Student: A histidine sits beside a proline in a loop of this target, a translation initiation inhibitor from Pseudomonadota. How does the starting antibody Fv meet it?

Target: MADTIPVDLPQLAQPFSWATRAAGLMFTGHGPVDASGAIAGDTMTEQARITLDNLAKAVAAAGATMDDVAQVLVYLSDVKAMPDFDAEYRRHFRAPYPNRTCVGVQGFAHPAMRVELVAYVALPAERA

Starting design: VH: QVQLVQSGAEVKKPGASVKVSCKAFGYKYNNLLIHWVRQAPGQGLEWVGWILLSDDRTNYAQKFQGRVTMTRDTSISTAYMELSRLRSDDTAVYYCARDDGIPQPLAIWGQGTMVTVSS VL: DIQMTQSPSSVSASVGDRVTIACRASESVSDALNWYQQRPGKAPQLLIYAASFLQSGVPSRFSGSGSGTDFTLTINSLQPEDFATYYCQQYYNWKLTFGGGTKLEIK

Tutor: All structures and binding effects here come from prediction, not laboratory measurement. H: and L: mark the antibody's heavy and light chains, target residues have no prefix, and numbering is sequential along each chain. The histidine, H110, hydrogen-bonds to H:D99, while H:L33 and L:W94 lie against it and P111. CDR-H1 meets another loop, from I39 to D42.

Student: Estimate whether H:R57W + L:W94F improves, impairs, or maintains binding.

Tutor: It likely impairs binding, so the start remains the working design. H:R57 hydrogen-bonds to the backbone of P111, and L:W94 to that of A109. Phenylalanine lacks tryptophan's ring donor, but the variant has no reliable pose, and neither substitution can be blamed alone.

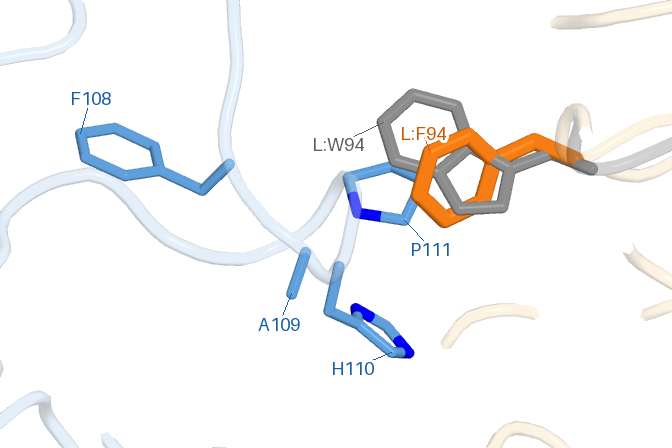
L:W94F beside F108 to P111, with the old side chain gray, the new one orange and target residues blue. Throughout, dashed lines are the polar contacts of just the one model drawn; the discussion ignores those that don't recur across predictions.

Student: Is H:N31S + H:P103N deleterious to binding?

Tutor: No, it is predicted to be highly advantageous, and both substitutions carry forward. Serine keeps the asparagine's hydrogen bonds to the I39 and G41 backbone and rests on I39 instead of A40. Nearby, H:Y29 gains I50 and H:N30 adds a bond to D42, so a smaller residue may seat CDR-H1 better. In CDR-H3, proline's packing on A13 becomes a glancing contact. The credit can't be divided.

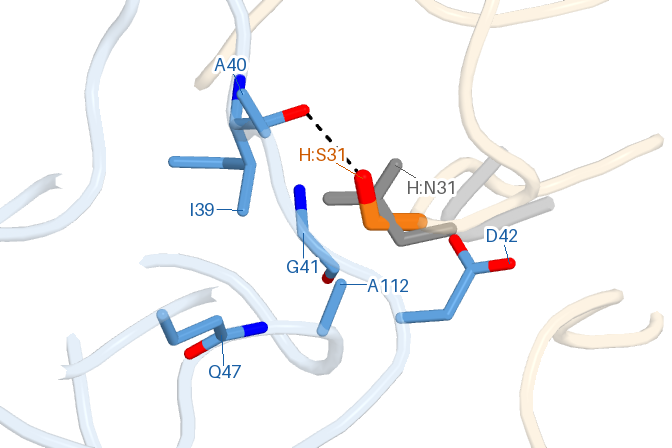
H:N31S beside target residues I39 to D42.

Student: Does H:Y29S improve complementarity at the interface?

Tutor: No, predicted binding worsens. This CDR-H1 tyrosine spreads over A40, G41, D42 and the helical E46 and I50. Serine only brushes the loop and is probably too small to cover that surface.

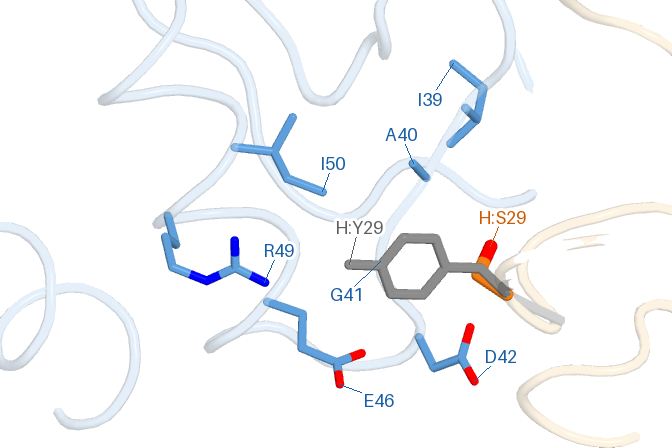
H:Y29S with target residues A40 to D42, E46 and I50.

Student: Is H:D55I something I'd regret ordering, binding-wise?

Tutor: Probably; modelled binding gets worse. This CDR-H2 aspartate forms a salt bridge with R114 in the start but only grazes it in the working design, as does isoleucine. Losing the complementary charge may matter, and CDR-H1 also loses hydrogen bonds to G41 and D42.

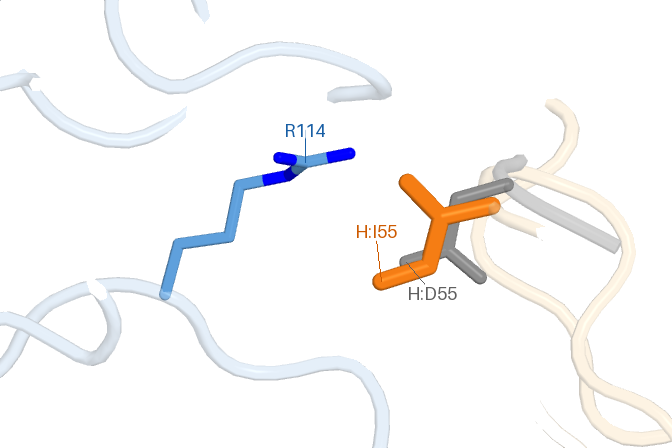
H:D55I near target residue R114.

Student: Does H:G101R do anything to binding at all?

Tutor: Yes, it strengthens predicted binding and joins the working design. The CDR-H3 glycine hardly reaches G37 and H110, whereas arginine lies along G37 and A38 and hydrogen-bonds to the side chain and backbone of S36. Its length and polar tip seem to suit that loop. H:D100 also gains a backbone-to-backbone bond with I39.

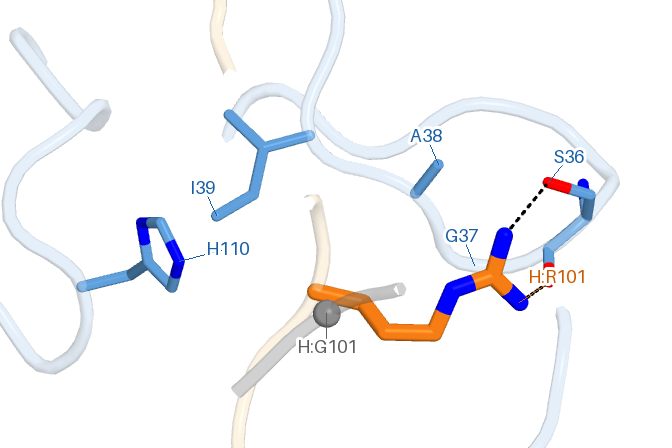
H:G101R beside target residues S36 to I39.

Student: Would you expect L:Y92L + L:W94N to loosen the binder's hold?

Tutor: No, the computed hold tightens, and both are kept. In CDR-L3, position 92 makes no steady contact either way. L:W94 covers F108 to P111 and bonds to the A109 backbone, while asparagine touches only P111. H:D99 gains a backbone hydrogen bond to H110, but the contacts don't readily explain the improvement.

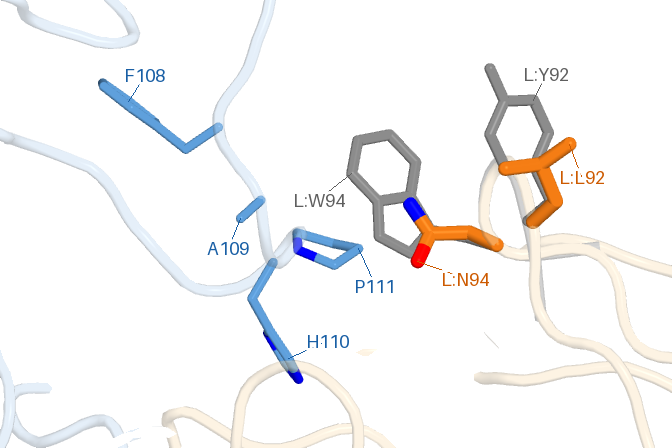
L:Y92L + L:W94N with target residues F108 to P111.

Student: What is your estimate for H:N30D + L:N94L?

Tutor: It likely impairs binding severely. H:D30 keeps the asparagine's backbone bond to D42 but puts a negative charge beside that acid. L:L94 touches P111 just as asparagine does. Repulsion is a plausible cause, though this step doesn't isolate it.

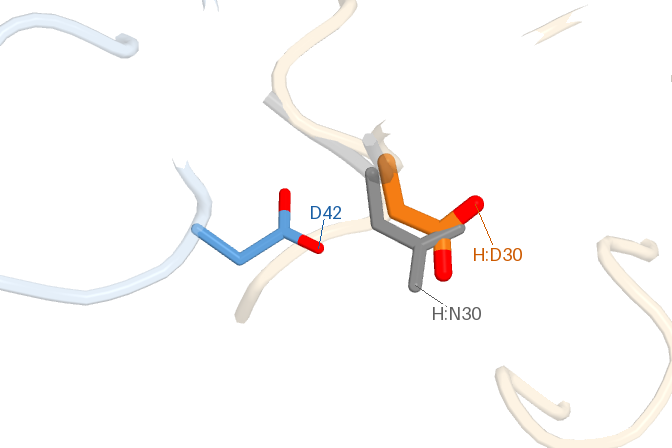
H:N30D beside target residue D42.

Student: Is H:N30I + H:L33F deleterious?

Tutor: Yes, strongly so in the prediction. In the working design, the H:N30 backbone bonds to D42 and H:L33 fits against H110 and P111. Phenylalanine might crowd that pair, but the variant can't be placed with confidence.

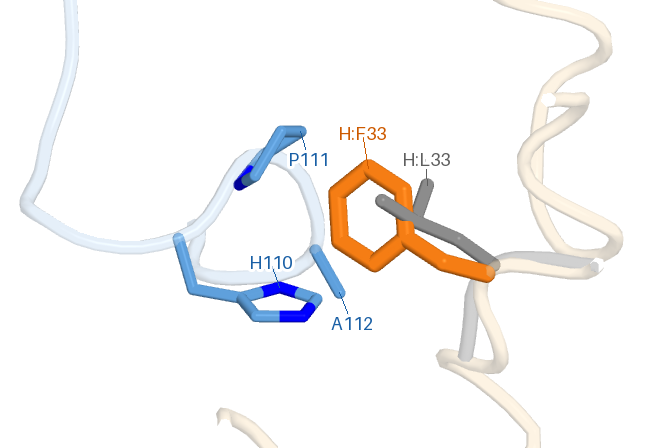
H:L33F laid onto the earlier design's pose, near H110, P111 and A112.

Student: Does H:L52N + L:F53Y improve the fit?

Tutor: No, modelled binding is far worse. H:L52 rests on A112 and L:F53 on A13. Both substitutions bring polar groups to contacts with alanine, which may be unfavorable, although the new pose is too uncertain to tell.

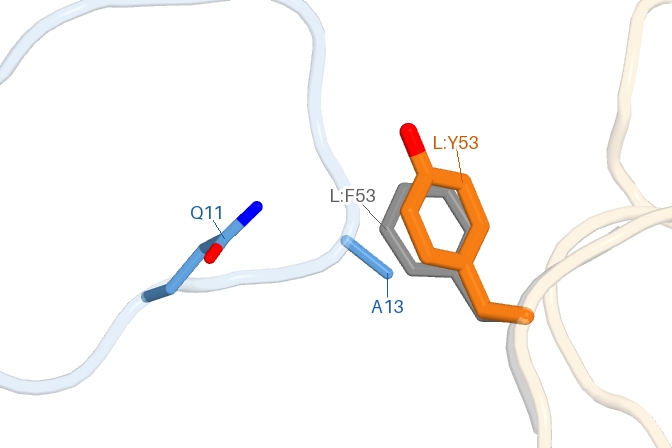
L:F53Y laid onto the earlier design's pose, near Q11 and A13.

Student: Would I regret ordering H:Y29T + H:S54T?

Tutor: Probably; binding is expected to get worse. H:T29 hydrogen-bonds to D42, and H:T54 leans on D42 where serine scarcely reaches. These gains apparently don't repay the loss of the tyrosine's broad packing and of H:S31's contacts with I39.

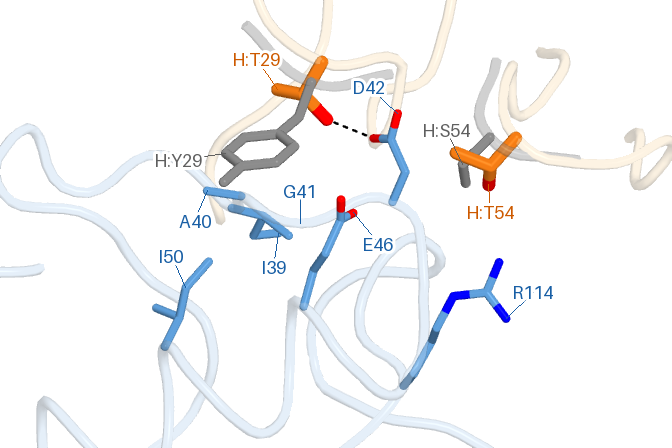
H:Y29T + H:S54T with target residues I39 to D42, E46 and R114.

Student: Does H:N103I do anything to binding?

Tutor: Yes, it greatly weakens predicted binding. In the working design, H:N103 now hydrogen-bonds to the A13 backbone. Isoleucine's side chain can't do that and meets G37 instead, while H:R101 loses S36 and G37. The polar contact may help position CDR-H3.

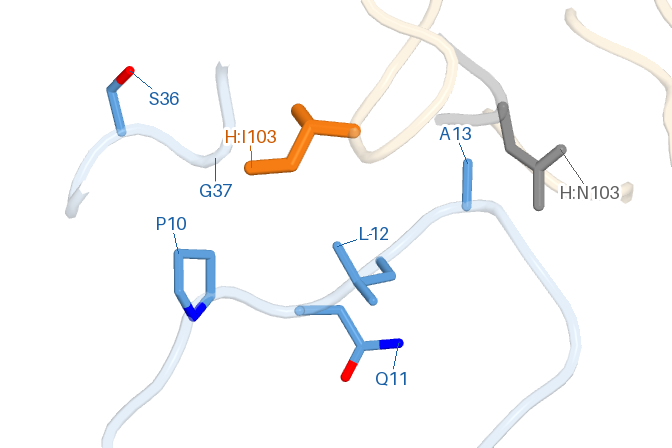
H:N103I near A13, S36 and G37, with the old binder laid onto the new pose.

Student: Would you expect H:R101Q + H:N103L to loosen the hold?

Tutor: Yes, the predicted hold is much looser. Glutamine shortens the side chain that reaches S36, and leucine removes the amide that bonds to A13. Either could matter, but there is no trustworthy pose to show the new contacts.

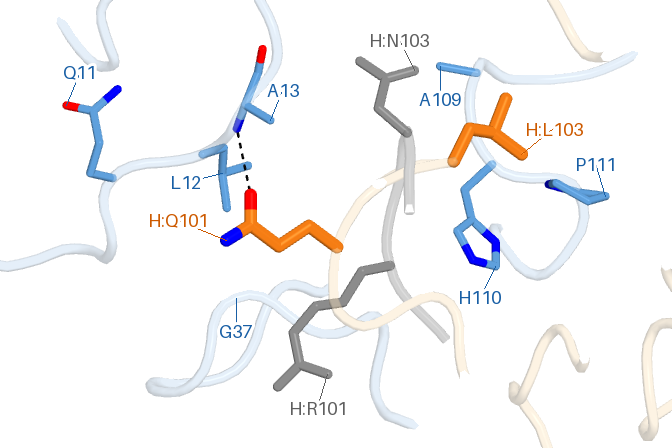
H:R101Q + H:N103L with target residues A13, G37 and H110.

Student: Estimate how H:S31T + L:F53I affects binding.

Tutor: It likely impairs it badly. Threonine keeps serine's contacts with I39 and adds A112, while isoleucine gives up the ring's packing on A13 and merely skims Q11. CDR-H3 loses its hydrogen bonds to S36 and A13, which may outweigh new contacts from H:Y27. The two effects can't be separated.

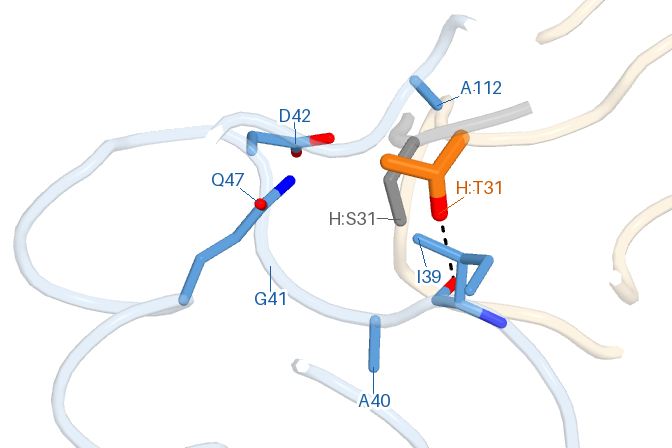
H:S31T with target residues I39 to D42 and A112.

Student: Is H:N103D deleterious to binding?

Tutor: No, it is predicted to be about neutral, and the working design keeps asparagine. Aspartate preserves the bond to the A13 backbone and lies against L12 and A13, though H:R101 loses its bond to S36. Compared with isoleucine, a small polar side chain seems to suit this spot.

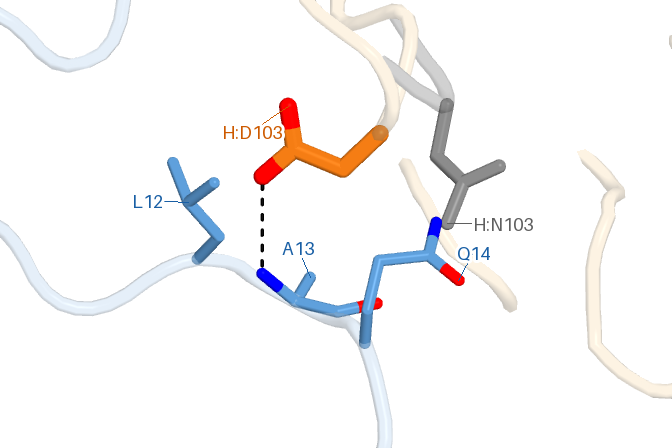
H:N103D beside target residues L12, A13 and Q14.

Student: Does H:L33H + H:D100Y improve complementarity?

Tutor: No, computed binding worsens sharply. A more polar ring replaces the leucine against H110 and P111, and a bulky one arrives where the H:D100 backbone bonds to I39. Either might disturb the fit, but no dependable pose emerges.

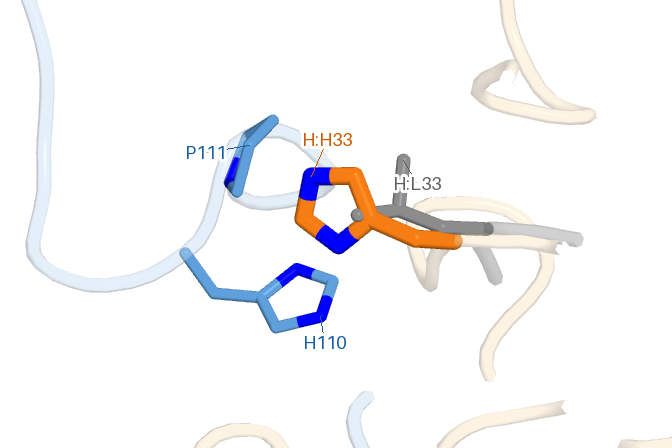
H:L33H laid onto the earlier design's pose, near H110 and P111.

Student: Is H:D99N something I'd regret ordering?

Tutor: Probably; predicted binding gets far worse. Asparagine keeps the backbone bond to H110 but loses the side-chain one, and H:L33 loses contact with H110 too. Since the size hardly changes, the histidine appears to prefer a carboxylate partner.

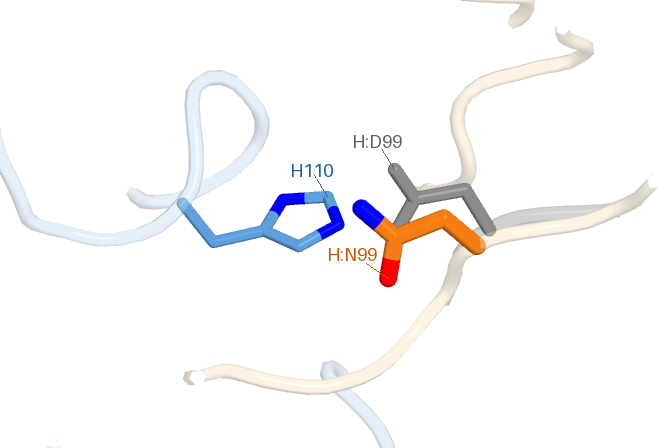
H:D99N beside target residue H110.

Student: Which design comes out best overall?

Tutor: The one carrying H:N31S + H:G101R + H:P103N + L:Y92L + L:W94N. Its predicted binding is far better than the start's, and its modelled interface is confident.

Final design: VH: QVQLVQSGAEVKKPGASVKVSCKAFGYKYNSLLIHWVRQAPGQGLEWVGWILLSDDRTNYAQKFQGRVTMTRDTSISTAYMELSRLRSDDTAVYYCARDDRINQPLAIWGQGTMVTVSS VL: DIQMTQSPSSVSASVGDRVTIACRASESVSDALNWYQQRPGKAPQLLIYAASFLQSGVPSRFSGSGSGTDFTLTINSLQPEDFATYYCQQYLNNKLTFGGGTKLEIK

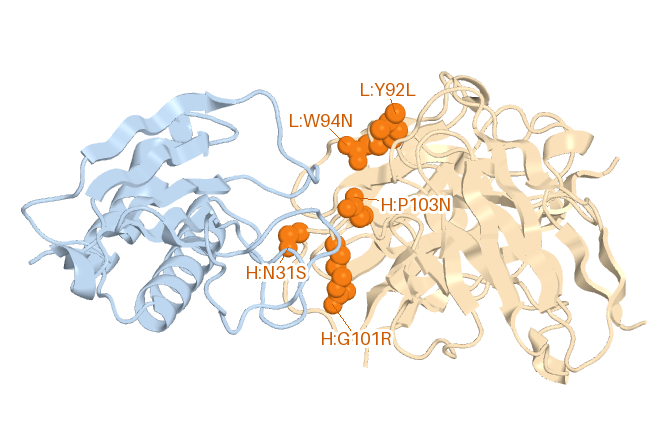
The final complex, target pale blue and binder pale orange, with side chains that differ from the start as orange spheres.

Student: So what does this target want from a binder?

Tutor: The predictions favor aspartate at H:99 for H110, tyrosine at H:29 across A40 to D42 and E46, arginine at H:101 along S36 to A38, and asparagine or aspartate at H:103 for the A13 backbone. Aspartate also beats isoleucine at H:55, near R114. Single substitutions support each of these.

With less certainty, because the evidence comes from paired substitutions, they favor a small serine at H:31 against I39, leucine at H:33 against H110 and P111, asparagine at L:94 beside P111, and nonpolar H:L52 and L:F53 on A112 and A13. They argue against shrinking H:29, neutralizing H:99, putting a branched hydrophobic side chain at H:103 and, probably, placing an acid at H:30 next to D42.